# Interface review of a minibinder against a cupin type-2 domain-containing protein

An arginine on a target loop was the most distinctive residue of the site, met by two glutamates and a valine from a single binder helix. Beside it lay a largely hydrophobic patch covered by the binder's first helix. The target was a cupin type-2 domain-containing protein, and the binder was a helical miniprotein of 78 residues.

Target sequence: MRVTPPLPRMRTVRLDDLDSRMGPAARSLPLTDALGLSDAAMNVYELAPGDSFSYGFHAHAAQEEVFYVLAGTVTFRTLDGDVAVSAGELARFGPGEFQRGVNEGDERVRALAVGAPQDAGDTETLRECPDCGGETTQEITLADARDEIHTVCESCGTITGRFD

Starting binder: MSKKDEEHLRKIEIMLNFFHELSPEDQEELVKVVFEWLGIEDEKLKEEVREVVEEYKKNKNFPISEIIKFFRSILENR

Predicted complex (target, then binder):
């Protein structure tokens, strides 16, 4: 983005004015650009029962993430087991830590997510591969027909997810 | 706008959500899909689309809704 003087130093945003990004969450409201953040990434999420923050079990190479749960309870799957994080509680994941947050409850979740540095770096995503019989690293690809997105097992090439 | 045009915009929006995780080759293929589906033949307009895509490459948080609005305007003016 080209800088022009004067830059606004203070900004406000109304969450209701933001468009949700597509994803596994009922709402994913990107705040980073709306607030003009330079050092962090920020999102507000709403998860209906069964929704998740992410498409799979993932780790960011460079970024730490903090989740502040404002309403409901999130179950975070981690390599060391599941951890429930309820309204008023926070969870931090460091660079390279695998996690996936899911709403396994009956109430809507609202959460604020903050990541720093702003660029997450490389992301490794694990998803169940039916042909390999376990979780494997996935590649995100444009389908050969160029009409949808696939997650593809890096070990055997099986399509594990389709998004259209 | 036709129902097919609306479906193309919806699919492009999905692809844009994954854009930064795509290989450079797949990113280029996505741009070609935009040209084909929106019926873009004019070279100046292709340059405008590529400039928008380059801005999105540089700023992961650039609002996809603004990109889709631009693409919609192209369909409405053809």
């Amino acid at each position: 983005m080209r800088v022009t003087p004067p830059l606004p130093r203070m900004r406000t945003v109304r969450l209701d004015d933001l468009d949700s990004r597509m994803g596994p969450a009922a709402r994913s409201l990107p705040l980073t650009d709306a607030l003009g953040l330079s050092d962090a990434a920020m999102n507000v999420y709403e998860l209906a029962p069964g929704d998740s923050f992410s498409y799979g079990f993932h780790a960011h190479a460079a970024q730490e993430e903090v989740f502040y749960v404002l309403a409901g309870t999130v179950t975070f799957r981690t390599l060391d087991g599941d951890v429930a994080v309820s309204a008023g509680e926070l969870a931090r994941f460091g660079p390279g830590e695998f996690q996936r947050g899911v709403n396994e409850g009956d109430e809507r979740v609202r959460a604020l997510a903050v990541g720093a540095p702003q660029d997450a770096g490389d992301t490794e995503t694990l998803r169940e591969c039916p042909d390999c019989g376990g979780e494997t690293t996935q590649e995100i690809t444009l389908a050969d027909a160029r009409d949808e997105i696939h997650t593809v097992c890096e070990s055997c090439g099986t399509i594990t997810g389709r998004f259209d | 706008m036709s129902k097919k045009d609306e479906e193309h915009l919806r699919k492009i929006e999905i692809m844009l959500n994954f854009f930064h995780e795509l290989s450079p080759e797949d990113q280029e293929e996505l741009v070609k899909v935009v040209f084909e589906w929106l019926g873009i033949e004019d070279e100046k307009l292709k340059e405008e689309v590529r400039e928008v895509v380059e801005e999105y490459k540089k700023n992961k948080n650039f609002p996809i809704s603004e990109i889709i609005k631009f693409f919609r305007s192209i369909l409405e003016n053809r």

All structures and outcomes here came from computed predictions of the interface, and no affinity was measured. Each edit was made on the best design so far, called the reference, and compared with it.

Trial 1. V33K put lysine in place of a helix 2 valine that rested against target Arg146. The edit was predicted to weaken binding greatly and was dropped. The variant could not be placed reliably on the target, but a positive charge beside the arginine probably replaced a favorable contact with repulsion.

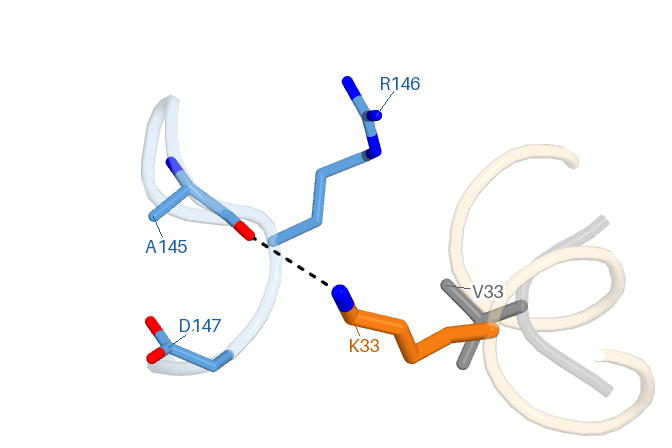
V33K with target Ala145, Arg146 and Asp147, showing the old side chain in gray, the new one in orange and target residues in blue. Only one of the repeated predictions is pictured each time, with dashes for its possible hydrogen bonds; only those that persist from model to model count as bonds in the text.

Trial 2. F18K replaced the helix 1 phenylalanine seated among target Tyr55, Ile140, Ile149 and Phe163. A large predicted loss followed, so Phe18 stayed. No dependable model of the complex emerged. These aromatic and aliphatic neighbors likely offered lysine's charge little compensation for leaving water.

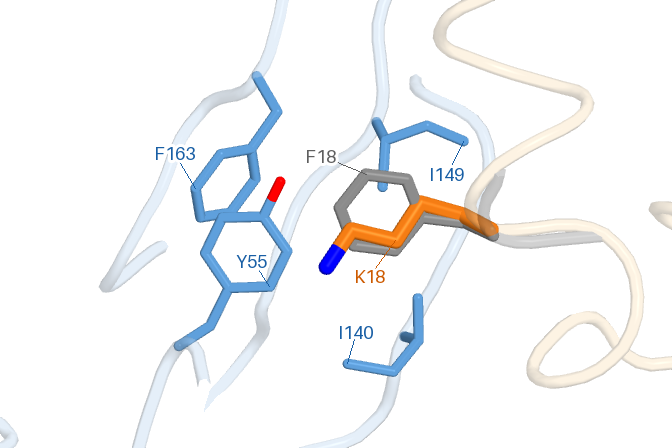
F18K, overlaid on the reference pose, with target Tyr55, Ile140, Ile149 and Phe163.

Trial 3. E29Y changed a helix 2 glutamate that lay against target Arg146 and formed a salt bridge with it. Predicted binding fell sharply, and the edit was set aside. The binder's placement became uncertain, which suggested that a neutral aromatic ring could not stand in for the charge pair.

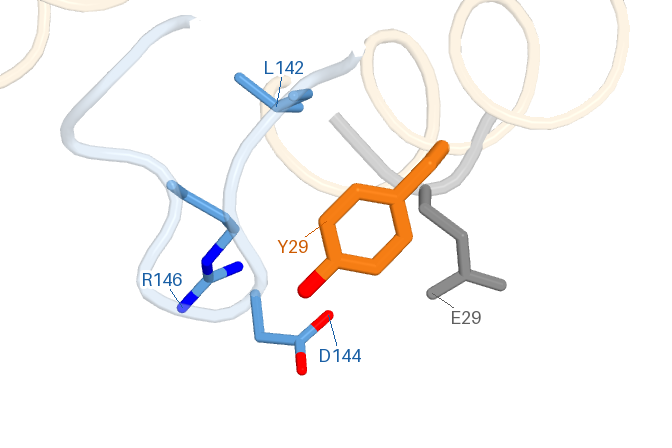
E29Y with target Leu142, Asp144 and Arg146.

Trial 4. L30W enlarged a helix 2 leucine that only grazed target Leu142. Predicted binding was essentially unchanged, and the reference kept Leu30. Tryptophan also just brushed Leu142, so its extra surface apparently went unused. Elsewhere, binder Ile64 gained contact with target Arg21, while binder Asn59 lost its hydrogen bond to target Asp33 and binder Ser65 parted from target Asp19.

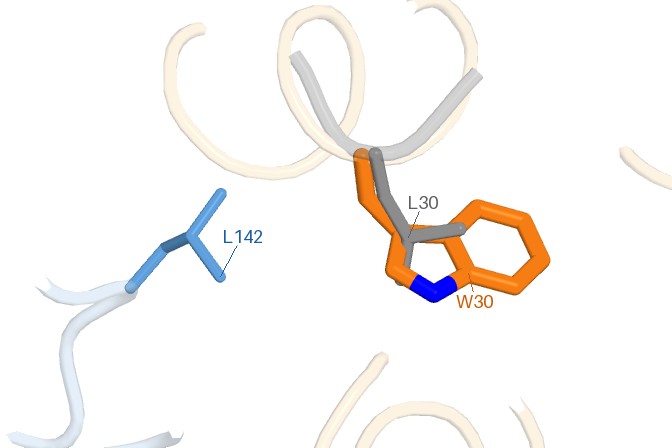
L30W with target Leu142.

Trial 5. E21R reversed the charge of a helix 1 glutamate that touched target Ile140. It was predicted to strengthen binding and became the reference. The new arginine kept the Ile140 contact, lay against target Thr123, and hydrogen bonded to the Thr123 backbone and to target Thr125. Its reach and hydrogen bond donors probably suited this strand, outweighing the hydrogen bonds lost from binder Asn59 and Ser65 to target Asp33 and Asp19, respectively.

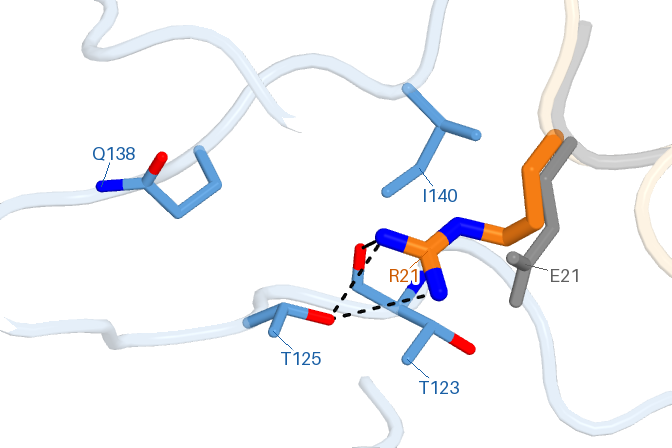
E21R with target Thr123, Thr125, Gln138 and Ile140.

Trial 6. M15D placed aspartate where a helix 1 methionine contacted target Leu142, Asp147 and Ile149. The predicted loss was large, and Met15 was retained. No trustworthy bound arrangement was found. A short acid would be expected to fit poorly against the two hydrophobic residues and to repel Asp147.

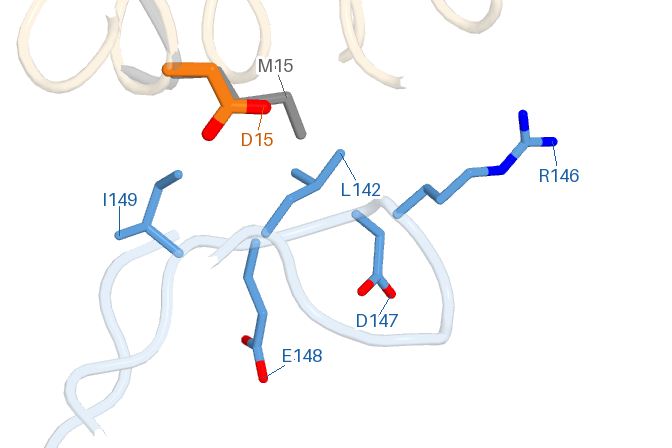
M15D, overlaid on the reference pose, with target Leu142, Arg146, Asp147, Glu148 and Ile149.

Trial 7. M15Y exchanged the same methionine, lying against target Leu142, Asp147 and Ile149, for tyrosine. Binding was predicted to weaken greatly, so the reference stood. Tyrosine touched target Leu142, Glu148 and Ile149 and hydrogen bonded to the backbone of Arg146, Asp147 and Glu148. Binder Asn17 and Glu29 gained contacts with target Met22 and Leu142, but binder Arg21 lost its bond to the target Thr123 backbone and binder Trp37 left target Asp147. The rigid ring may have disturbed the fit, though the contacts alone did not explain so large a loss.

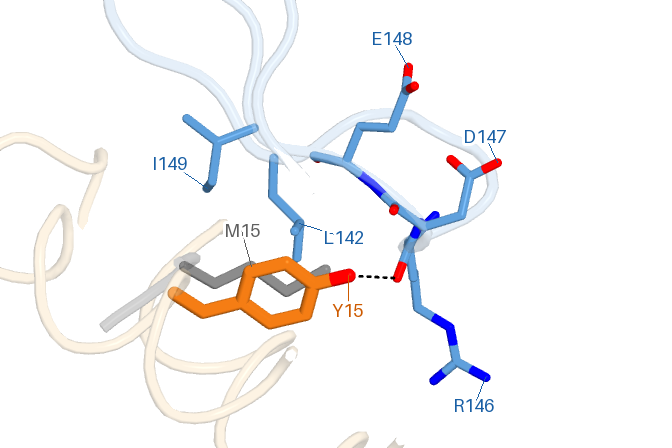
M15Y with target Leu142, Arg146, Asp147, Glu148 and Ile149.

Trial 8. M15G removed the side chain that reached target Leu142, Asp147 and Ile149. The result was a predicted loss, and the edit was not kept. Glycine scarcely reached Ile149, and binder Glu29 no longer lay against target Arg146, although binder Asn61 gained a hydrogen bond to the target Gln118 backbone. An unfilled space and a more flexible helix were plausible costs, apparently smaller than those of an acid or a bulky ring.

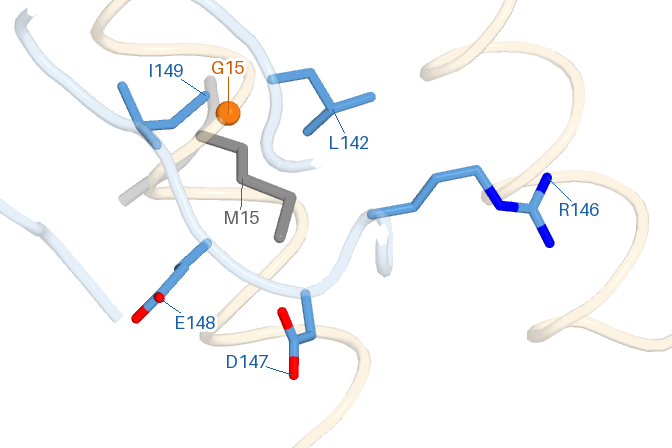
M15G with target Leu142, Arg146, Asp147, Glu148 and Ile149.

Trial 9. R21L substituted leucine for the binder arginine that touched target Ile140 and hydrogen bonded to Thr123 and Thr125. Predicted binding weakened, and arginine stayed. Leucine retained only Ile140. New contacts elsewhere, from binder Asn17 to target Met22 and from the binder Phe62 backbone to target Asp33, seemingly did not make up for the missing threonine bonds.

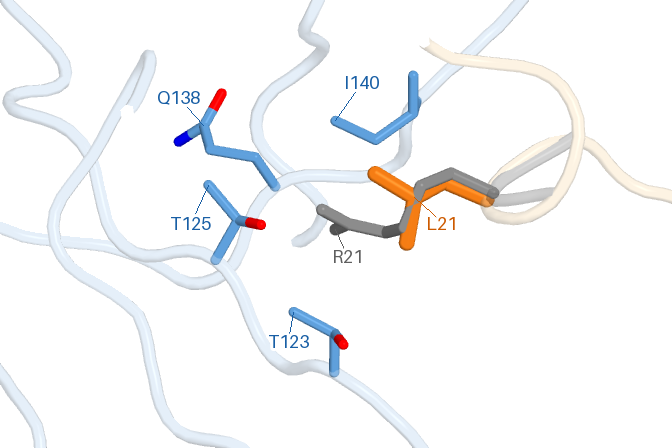
R21L with target Thr123, Thr125, Gln138 and Ile140.

Trial 10. I14E introduced an acid at a helix 1 isoleucine that, in the reference, contacted target Met22 and Asp164. This brought a large predicted loss and was discarded. Glutamate kept only the Met22 contact. Its charge was probably unwelcome between a nonpolar side chain and the acidic Asp164.

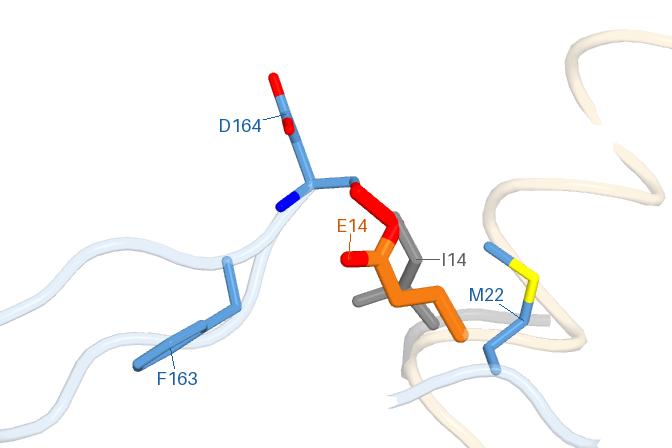
I14E with target Met22, Phe163 and Asp164.

Trial 11. R21K swapped one positive residue for another where binder Arg21 engaged target Thr123, Thr125 and Ile140. The swap was predicted to weaken binding and was not adopted. Lysine touched Ile140 alone. Charge therefore seemed insufficient, and the threonine bonds likely depended on arginine's longer reach and broad guanidinium group.

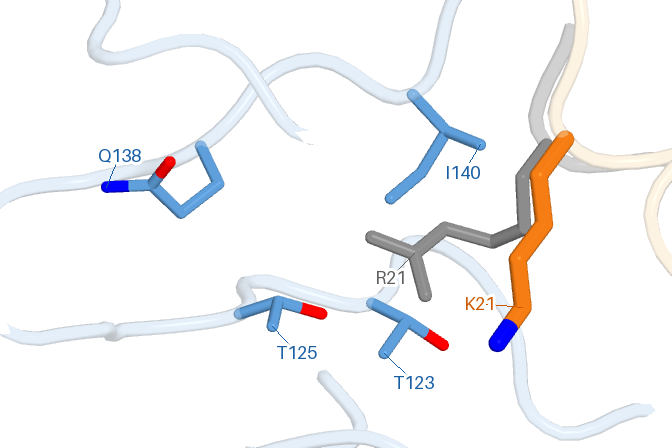
R21K with target Thr123, Thr125, Gln138 and Ile140.

Trial 12. I14M replaced the branched isoleucine next to target Met22 and Asp164 with methionine. A predicted gain made this the new reference, with E21R carried along. Methionine kept both contacts and added target Ile149 and Phe163. Its longer, flexible chain probably settled further into the hydrophobic patch that binder Phe18 also occupied.

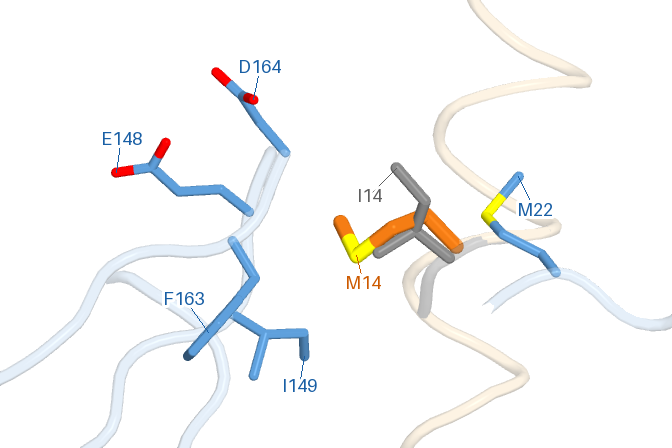
I14M with target Met22, Glu148, Ile149, Phe163 and Asp164.

Trial 13. K69R altered a helix 4 lysine that had no consistent target contact in the reference. It made no appreciable difference to predicted binding, and Lys69 remained. Arginine only skimmed target Asp19, presumably too marginal a contact to distinguish two residues of the same charge.

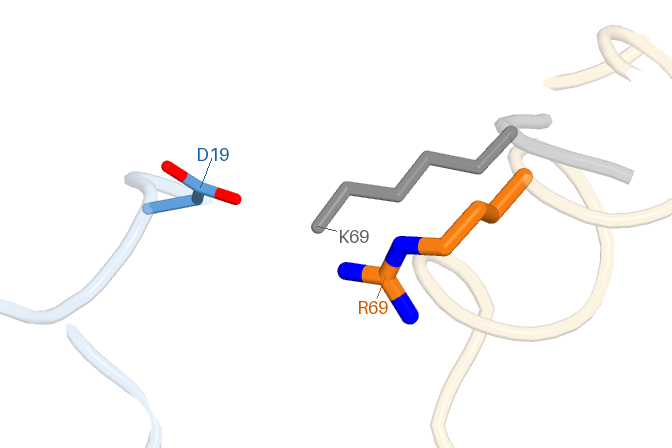
K69R with target Asp19.

Trial 14. R21A shortened the binder arginine that spanned target Thr123, Thr125 and Ile140. Predicted binding dropped steeply, leaving the reference as it was. Alanine still touched Ile140 but reached neither threonine, and binder Asn17 lost a hydrogen bond to the target's own Arg21. A methyl group likely also covered less of Ile140 than leucine or lysine had, though those were tried on an earlier reference.

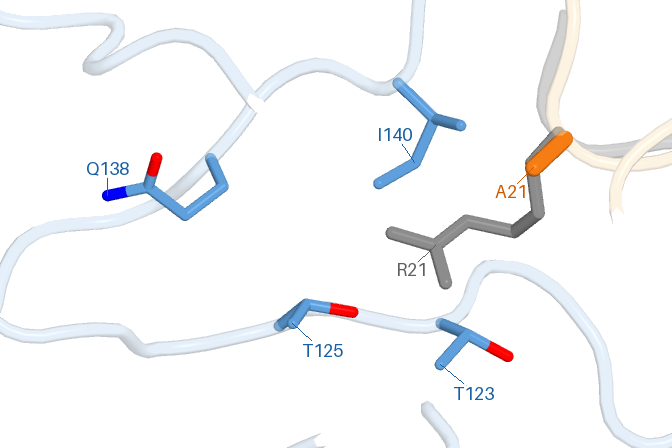
R21A with target Thr123, Thr125, Gln138 and Ile140.

Trial 15. N61H put histidine at a binder loop asparagine that leaned on target Thr32. The edit was predicted to strengthen binding and was kept. Histidine held on to Thr32, lay against target Gln118 and hydrogen bonded to its backbone. The ring probably helped by offering both a flat packing surface and a polar nitrogen, linking two separate stretches of the target.

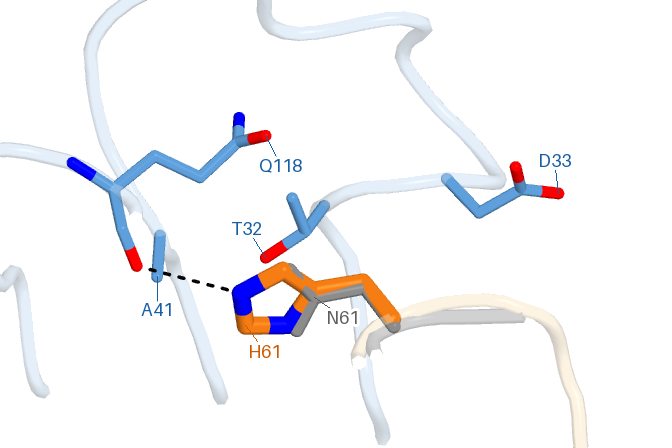
N61H with target Thr32, Asp33, Ala41 and Gln118.

The best design overall carried I14M+E21R+N61H. Its interface was modelled with confidence, and it showed a large predicted gain over the start.

Final binder: MSKKDEEHLRKIEMMLNFFHRLSPEDQEELVKVVFEWLGIEDEKLKEEVREVVEEYKKNKHFPISEIIKFFRSILENR

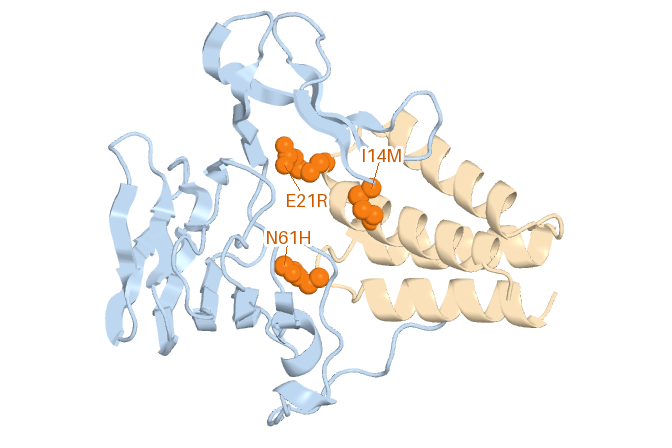
The whole final complex, with the target in pale blue, the binder in pale orange and the side chains changed by I14M+E21R+N61H as orange spheres.

The predictions favored a binder whose first helix filled the target's hydrophobic patch around Ile140, Leu142, Ile149 and Phe163, using phenylalanine at position 18 and flexible methionines at 14 and 15. At the edge of that patch they favored arginine at binder position 21, the only residue tried there that bonded to target Thr123 and Thr125. Target Arg146 was best served by an acid at binder position 29 and a small nonpolar residue at 33, while histidine at 61 suited target Thr32 and Gln118. Larger side chains at binder positions 30 and 69 brought no predicted benefit. The changes to avoid were acids at 14 or 15, lysine at 18 or 33, tyrosine or glycine at 15, tyrosine at 29, and shorter substitutes for the arginine at 21.